Redesigning a nanobody against an ArsR family regulator

The target is an ArsR family transcriptional regulator from Hyphomicrobiales.

Target sequence: MNLGVDWEQVRRERARLVILRALAEQLNGSLDSSILEEVLPLSAIREDQPWIREQLKYLEKMDAIKLTVSESIMIATLTKRGRRHIDRDIAIEGVTRPPMLGE

Starting nanobody, numbered sequentially rather than by an antibody scheme: EVQLVESGGGLVQPGGSLRLSCAASGRTSNTLVTGWFRQAPGKGRELVASILARSGDTYYPDSVEGRFTISRDNAKRMVYLQMNSLRAEDTAVYYCAALSFISRSRAQYYWGQGTQVTVSS

Computed backbone of the complex, before any changes:
Amino acid sequence: MNLGVDWEQVRRERARLVILRALAEQLNGSLDSSILEEVLPLSAIREDQPWIREQLKYLEKMDAIKLTVSESIMIATLTKRGRRHIDRDIAIEGVTRPPMLGE
Amino acid sequence: EVQLVESGGGLVQPGGSLRLSCAASGRTSNTLVTGWFRQAPGKGRELVASILARSGDTYYPDSVEGRFTISRDNAKRMVYLQMNSLRAEDTAVYYCAALSFISRSRAQYYWGQGTQVTVSS
């Protein structure tokens, strides 16, 4: 553990960016939370549904996504504000900022 | 259904370079992200690079950042891993993987058979 760095917060913030990018890949901007669980390991993040849903609720609070919940299904949809974060037009608190042009 | 075939593995000296190729066939239009994983003997499978299918956004863990580059050629349905400055600890079986939709609510990983990379004097 590095002193002065909250690695769990860094991990949450990175996952939030990964989620927004995955949503942006979709023409309708939407993904089921169960698909997001499969996406995150391709960014070296392996977490369970409760953890992922915590990140989704945070992103909704920040108006980066909209959640649609029906029974056991949770669908995240990217908002205009979430898209603007990806484009570096704005900086949403608690979400990692995308790298400057070029990944 | 997506089918993946890796190639380009082999024996290489420390400090050397190798380029792995992954040929994709089948329903590749449903692929969300493609990546490379590796597995050394007695260890778990770990991600080494990934690339999003539409945007081309990439990800690398710290262990390979600056040494490995993932790229793609969509016209040829190919994904590549350029590995430079190879070290003994990079020795592993390297697997190409694609995460693809099988329905609106489910996605599935498809894996190649793997290609051996051995870094040794």
């Amino acid at each position: 553990m590095n002193l002065g760095v909250d690695w769990e917060q860094v991990r949450r913030e990175r996952a939030r960016l990964v989620i927004l990018r995955a949503l942006a890949e979709q023409l309708n901007g939407s993904l089921d939370s169960s698909i997001l669980e499969e996406v995150l390991p391709l960014s070296a993040i392996r977490e369970d549904q409760p953890w992922i849903r915590e990140q989704l609720k945070y992103l909704e609070k920040m108006d980066a996504i909209k959640l649609t919940v029906s029974e056991s299904i949770m669908i995240a949809t990217l908002t205009k504000r979430g898209r603007r974060h990806i484009d570096r037009d704005i900086a949403i608190e608690g979400v990692t900022r995308p790298p400057m042009l070029g990944e | 259904e997506v089918q993946l075939v890796e190639s380009g593995g082999g024996l290489v000296q420390p400090g050397g370079s190798l380029r792995l190729s992954c040929a994709a066939s089948g329903r590749t239009s449903n692929t969300l992200v493609t990546g490379w994983f590796r597995q050394a003997p007695g260890k778990g499978r770990e991600l080494v690079a990934s690339i999003l299918a539409r945007s081309g956004d990439t990800y690398y863990p710290d262990s390979v950042e600056g040494r490995f580059t993932i790229s793609r050629d969509n016209a040829k349905r190919m994904v590549y891993l350029q590995m430079n400055s190879l070290r003994a600890e990079d020795t592993a079986v390297y697997y190409c993987a694609a995460l693809s939709f099988i329905s609106r609510s489910r996605a599935q990983y498809y894996w190649g058979q793997g290609t051996q990379v051995t870094v040794s004097s």

All structures and binding outcomes here are computed predictions, not assay results.

Q: The nanobody's Leu52, in CDR2, rests against target Glu25. How does Leu52Phe change predicted affinity?

A: It probably raises it. The ring reaches target Arg21 and Ala22 as well as Glu25, likely covering more of that helix. This mutant becomes the reference, the design that new mutants are built on and compared with.

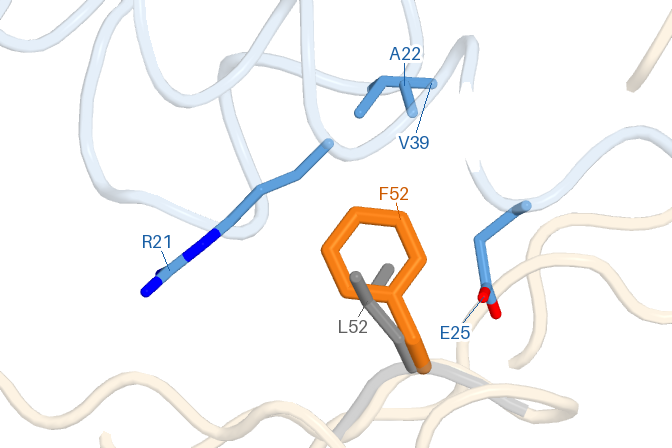
Leu52Phe beside target Arg21, Ala22, Glu25 and Val39, with the old side chain gray, the new one orange and target residues blue. Only one of the repeated predictions is pictured each time, with dashes for its possible hydrogen bonds; only those that persist from model to model count as bonds in the text.

Q: Asp57 (CDR2) forms a salt bridge with target Arg21. In CDR3, Leu99 touches target Glu38, Val39 and Leu42, while Tyr109 touches Glu38 and Leu42 and hydrogen-bonds to Glu38's backbone. True or false: Asp57Pro, Leu99Ile and Tyr109Phe together strengthen binding.

A: False; predicted binding gets much weaker. The salt bridge and hydrogen bond vanish, and Ile99 and Phe109 keep only target Leu42. Any of these losses could contribute.

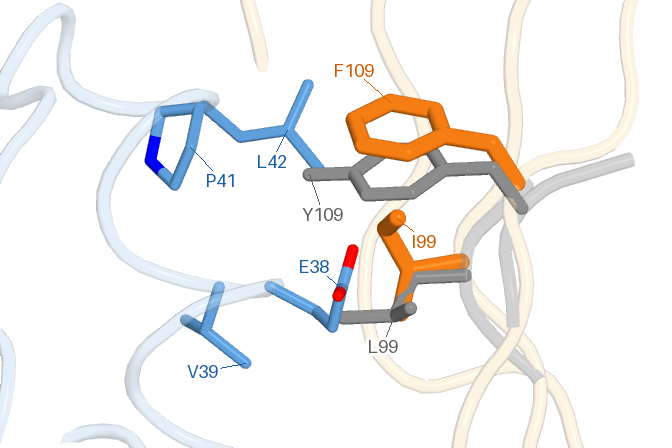
Leu99Ile and Tyr109Phe beside target Glu38, Val39, Pro41 and Leu42.

Q: Phe52 lies over target Arg21, Ala22 and Glu25. Would Phe52His bind any differently from the reference?

A: Yes, far more weakly in the prediction, and no reliable bound arrangement emerges. A smaller, polar ring seems a poor fit for this patch.

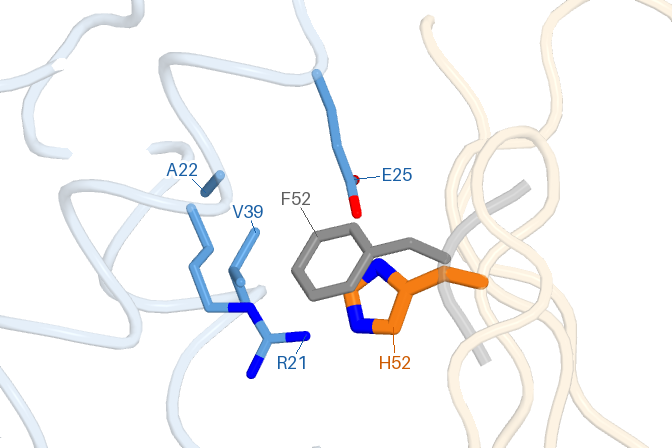
Phe52His near target Arg21, Ala22, Glu25 and Val39.

Q: Ser55 (CDR2) hydrogen-bonds to target Glu25 through both backbone and side chain. Should Ser55Asp be considered a downgrade?

A: Yes, a predicted downgrade. The nanobody shifts, Asp55 pairs with target Arg21 and touches Pro99, and nanobody residues 52, 53 and 55 lose their hold on Glu25. Repulsion between the two acids is a plausible cause.

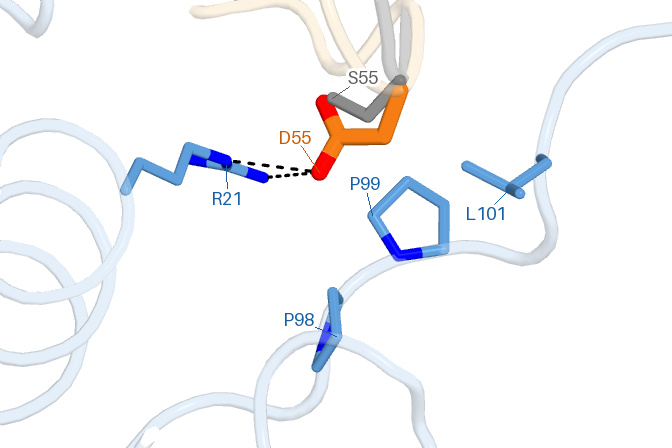
Ser55Asp, with the old binder laid onto the new pose, near target Arg21, Pro98, Pro99 and Leu101.

Q: Leu32 (CDR1) touches target Glu25, Leu99 meets the Glu38 to Leu42 stretch, and Phe101 (CDR3) sits against target Gln26, Leu31 and Ile35. How do Leu32Asn, Leu99Thr and Phe101Tyr look for binding?

A: Poor; predicted binding deteriorates sharply, leaving no trustworthy pose. All three add polarity to nonpolar side chains at the interface, which may make them costlier to bury.

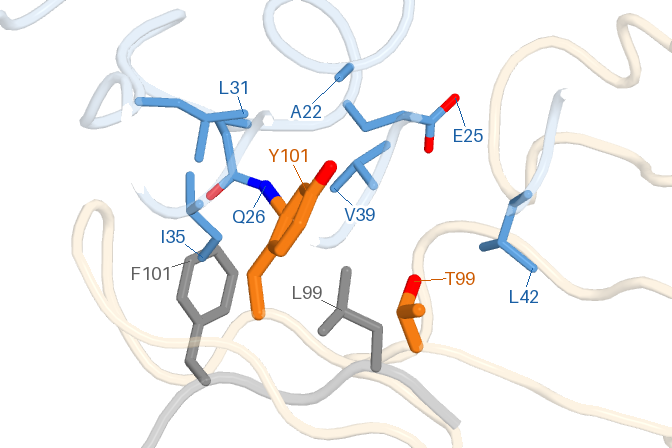
Phe101Tyr and Leu99Thr near target Glu25, Gln26, Leu31, Ile35, Val39 and Leu42.

Q: Phe52 and Asp57 both meet target Arg21, and Phe101 covers target Gln26, Leu31 and Ile35. Should I expect Phe52Leu, Asp57Phe and Phe101Leu to leave binding intact, or change it?

A: Expect it to stay about intact. Leu52 gives up target Ala22 and Leu101 gives up Gln26, while Phe57 trades the salt bridge for packing against target Arg21 and Pro99. Gains and losses may cancel, and the reference stays.

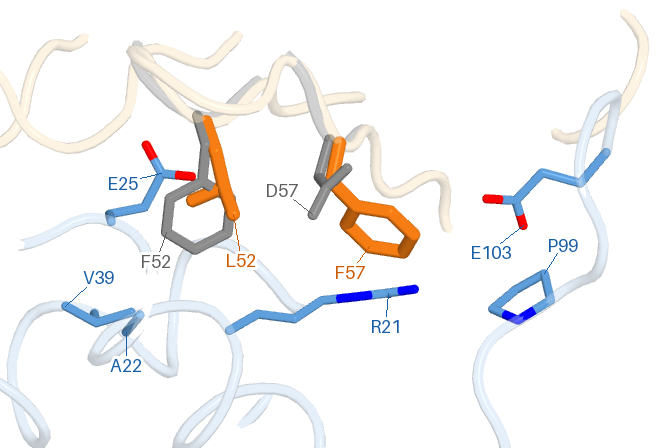
Phe52Leu and Asp57Phe near target Arg21, Ala22, Glu25, Pro99 and Glu103.

Q: Ser105 (CDR3) only grazes target Asp32, Ser34 and Ile35. How does Ser105Asn change affinity?

A: It probably leaves it unchanged, so the reference stays. Asn105 hydrogen-bonds to target Ser34 through its backbone, which serine can also do.

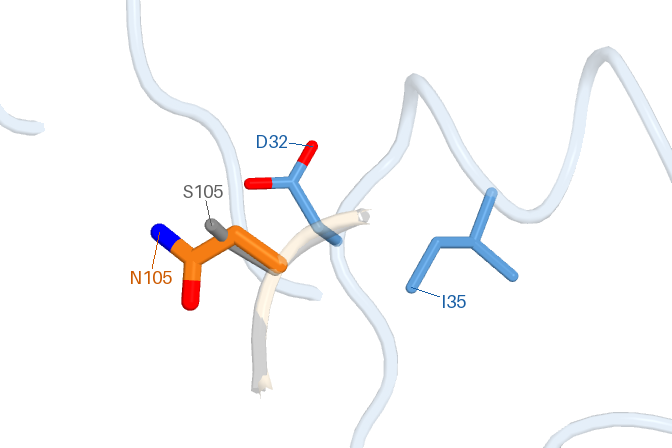
Ser105Asn beside target Asp32 and Ile35.

Q: Ser50 (CDR2) and Tyr109 both touch target Leu42, and they hydrogen-bond to the backbones of Leu42 and Glu38, respectively. True or false: Ser50Ala with Tyr109Arg strengthens binding.

A: False; modelled binding is far weaker. Arg109 gains a salt bridge with target Glu38, but both hydrogen bonds and most of the pair's packing around Leu42 disappear. The charge pair apparently cannot compensate.

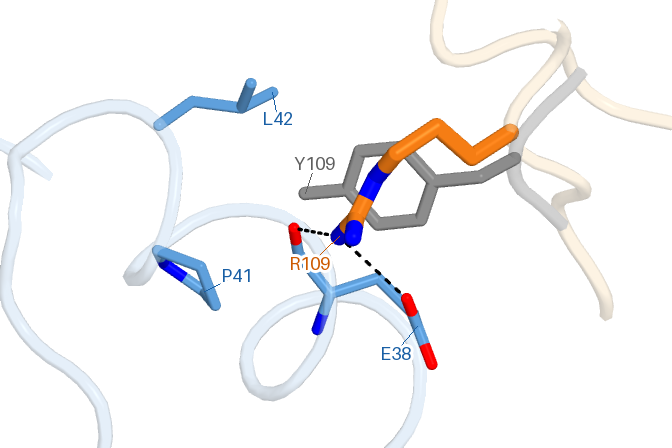
Tyr109Arg beside target Glu38, Pro41 and Leu42.

Q: Ser50 bonds to target Leu42's backbone, while Arg106 (CDR3) merely brushes target Ile35. Would Ser50Leu with Arg106Pro bind any differently?

A: Yes, much more weakly by prediction, with no dependable placement on the target. Leucine lacks the hydroxyl and may crowd the site, while proline could distort CDR3.

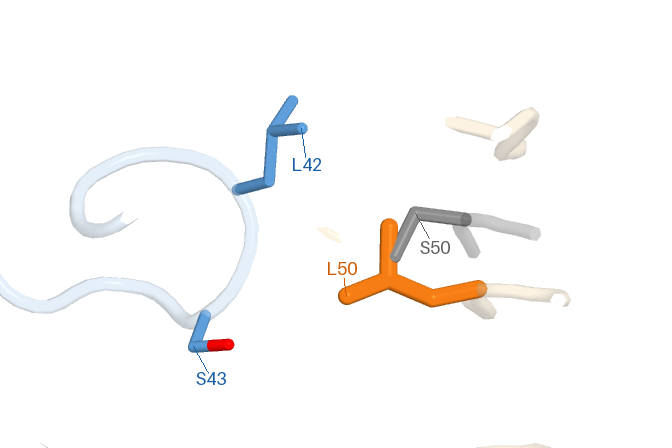
Ser50Leu near target Leu42 and Ser43.

Q: Phe52 covers target Arg21, Ala22 and Glu25, and Tyr109 holds target Glu38 and Leu42. Is Phe52Leu with Tyr109Ile a downgrade?

A: Yes, a large predicted downgrade. Leu52 loses target Ala22, and Ile109 makes no lasting contact. Leucine at 52 is tolerated in earlier designs, so losing the tyrosine probably adds to the damage.

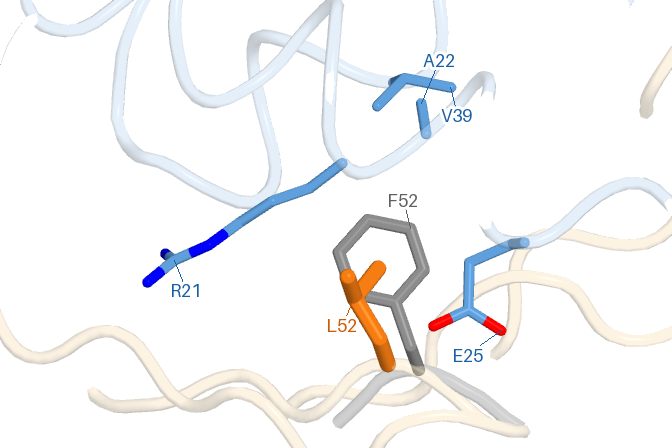
Phe52Leu beside target Arg21, Ala22, Glu25 and Val39.

Q: Tyr59 (CDR2) hydrogen-bonds to target Arg14 and leans on Ser43 and Ala44, while Leu99 touches target Glu38, Val39 and Leu42. How do Tyr59Phe and Leu99Phe look for binding?

A: Poor; computed binding falls steeply. Phe59 keeps its packing but loses the hydrogen bond. Phe99 extends to target Ile35, which nanobody Ala107 no longer touches. The missing hydroxyl, crowding or both could be responsible.

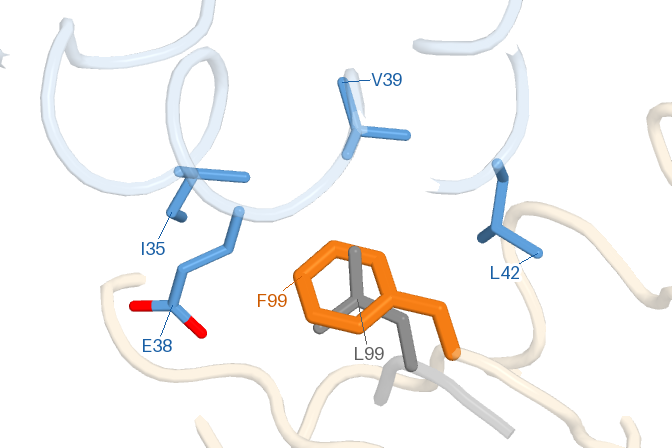
Leu99Phe beside target Ile35, Glu38, Val39 and Leu42.

Q: Ala53 (CDR2) bonds through its backbone to target Glu25, and Asp57 pairs with target Arg21. Should I expect Ala53Ser with Asp57Tyr to leave binding intact, or change it?

A: Expect a change for the better. Ser53 keeps the backbone bond, and Tyr57 lies against target Arg21 and Ile86. Broader packing may be worth more here than the salt bridge. Both replacements enter the reference.

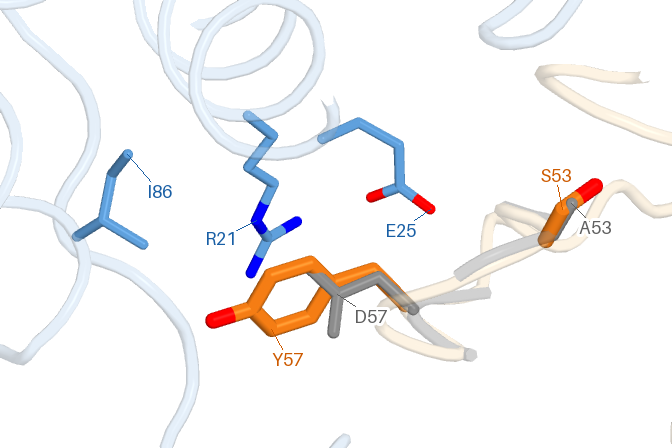
Asp57Tyr and Ala53Ser beside target Arg21, Glu25 and Ile86.

Q: Phe52, Ser53 and Tyr57 together engage target Arg21, Ala22, Glu25 and Ile86. How do Phe52Asn, Ser53Arg and Tyr57Leu change affinity?

A: They probably lower it greatly. Asn52 keeps only target Glu25, Arg53 loses the backbone bond, and Leu57 falls short of Ile86. Removing both rings likely leaves too little of this surface covered.

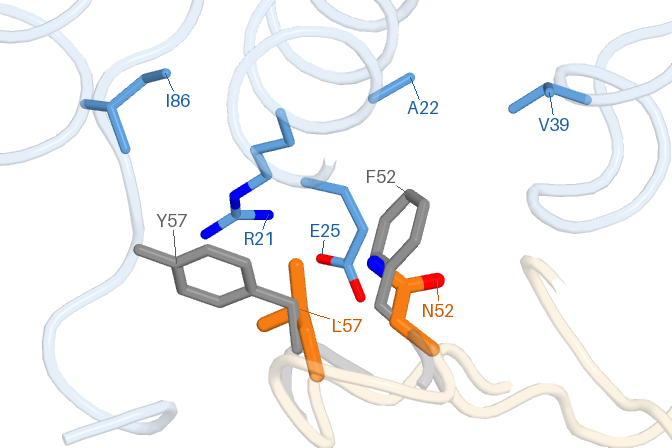
Phe52Asn and Tyr57Leu beside target Arg21, Ala22, Glu25, Val39 and Ile86.

Q: Phe101 meets target Gln26, Leu31 and Ile35, and Arg106 skims Ile35. True or false: Phe101Met with Arg106Met strengthens binding.

A: False; predicted binding is essentially unchanged, and the reference stays. Met101 retains target Leu31 and Ile35, and Met106 remains peripheral. A nonpolar chain at 101 seems sufficient without a ring.

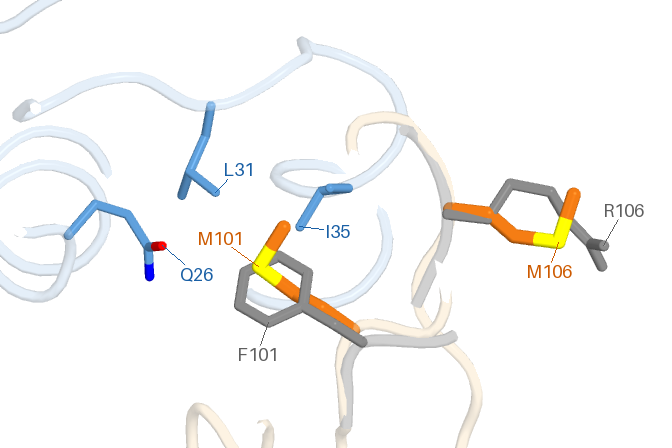
Phe101Met and Arg106Met beside target Gln26, Leu31 and Ile35.

Q: Ser53 has its backbone bond to target Glu25, and Arg104 (CDR3) hardly reaches target Ile35. Would Ser53Ala with Arg104Ser bind any differently?

A: No, essentially no differently in the model, so neither is kept. Both new residues make only marginal contact. Since reverting position 53 appears to cost little, Tyr57 probably supplies the earlier gain.

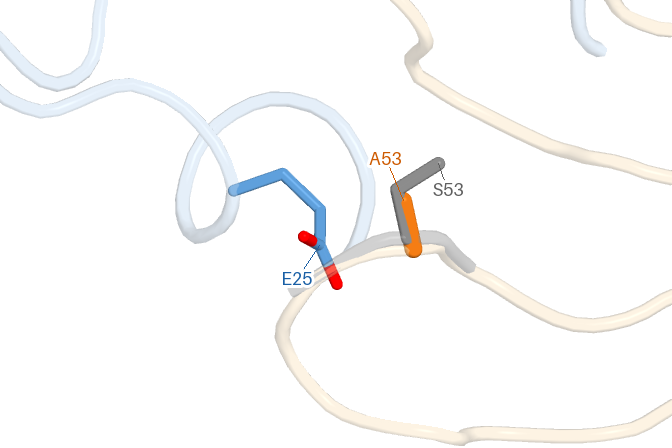
Ser53Ala beside target Glu25.

Q: Tyr57 spans target Arg21 and Ile86, while Arg106 sits at the edge of target Ile35. Is Tyr57Ile with Arg106Gly a downgrade?

A: Yes, a predicted downgrade. Ile57 keeps target Arg21 but loses Ile86, and Gly106 stays marginal. Shorter reach at 57 is a likely reason, though glycine might also loosen CDR3.

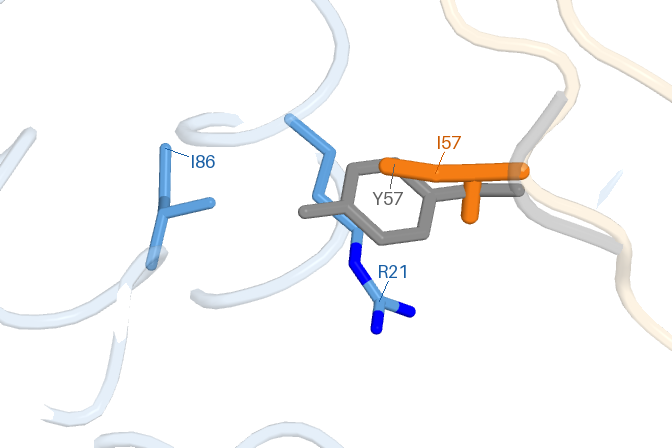
Tyr57Ile beside target Arg21 and Ile86.

Q: Val33 (CDR1) touches target Leu42, Ser55 bonds to target Glu25, and Phe101 covers target Gln26, Leu31 and Ile35. How do Val33Phe, Ser55His and Phe101Glu look for binding?

A: Poor; predicted binding deteriorates badly. Phe33 adds target Val39, and His55 adds Ala24 while keeping the Glu25 bonds. Glu101 hydrogen-bonds to target Gln26 but abandons Leu31 and Ile35. A charge at that greasy patch is a likely culprit, though the bulk of Phe33 may also matter.

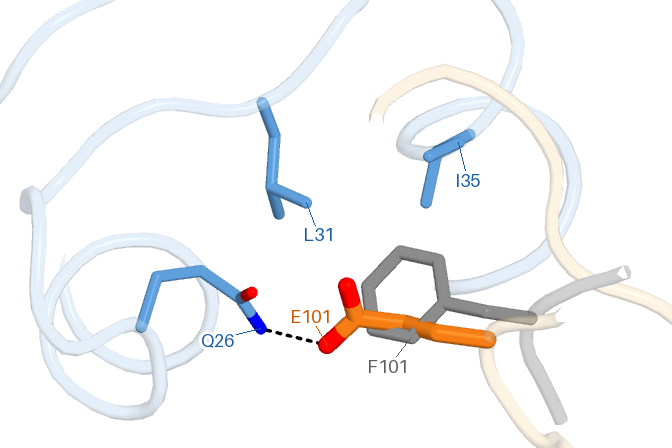
Phe101Glu beside target Gln26, Leu31 and Ile35.

Q: Val33 meets target Leu42, Ser55 holds target Glu25, and Arg104 grazes target Ile35. Should I expect Val33Ile, Ser55Arg and Arg104Ser to leave binding intact, or change it?

A: Expect a change for the better. Ile33 stays on target Leu42, and Ser104 remains peripheral. Arg55 keeps the backbone bond to target Glu25, touches Ala24 and forms a salt bridge with Asp87, despite the like charge of nearby target Arg83. That bridge is a plausible reason, but no mutant tests it alone. All three replacements are kept.

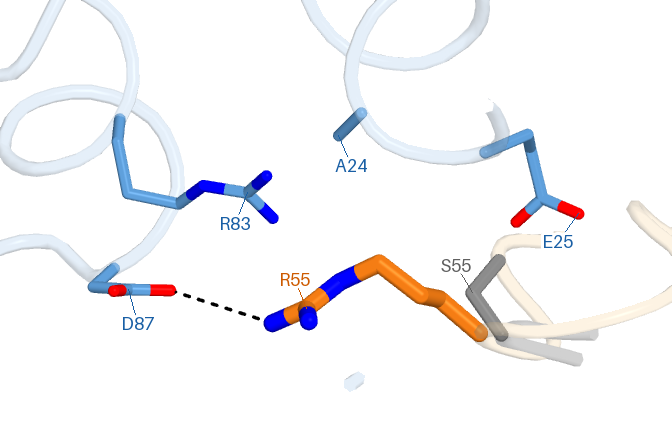
Ser55Arg beside target Ala24, Glu25, Arg83 and Asp87.

This last mutant is the best overall, with a confidently modelled interface and far better predicted binding than the starting nanobody. It carries Val33Ile, Leu52Phe, Ala53Ser, Ser55Arg, Asp57Tyr and Arg104Ser.

Final sequence: EVQLVESGGGLVQPGGSLRLSCAASGRTSNTLITGWFRQAPGKGRELVASIFSRRGYTYYPDSVEGRFTISRDNAKRMVYLQMNSLRAEDTAVYYCAALSFISSSRAQYYWGQGTQVTVSS

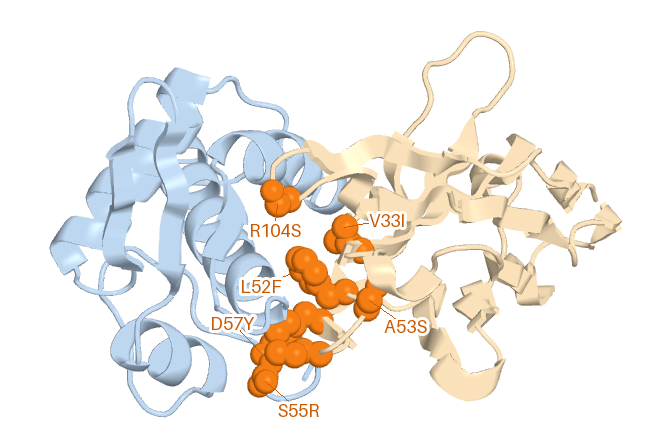
The final complex, with the target pale blue, the nanobody pale orange and side chains that differ from the start as orange spheres.

What does this target want? Around its Arg21, Ala22 and Glu25, the predictions favor phenylalanine at nanobody position 52, with CDR2 backbone bonds holding Glu25. They also favor a large ring at 57 that reaches target Ile86. Arginine suits position 55 as part of the best combination.

Around target Glu38 to Ala44, they favor keeping Ser50, Tyr59 and Tyr109, whose hydroxyls can form hydrogen bonds, along with Leu99, an aliphatic residue at 33, and framework Phe37 and Leu47 against target Leu42. Much of this rests on combined replacements, so individual contributions are uncertain. Target Leu31 and Ile35 appear to want a nonpolar partner at 101, whether phenylalanine, leucine or methionine, while positions 104 to 106 tolerate some variation.

The predictions argue against polar residues at 52 and an acid at 55. More tentatively, they disfavor polar replacements at 32, 99 and 101, proline at 57 or 106, and giving up snug packing for a new salt bridge.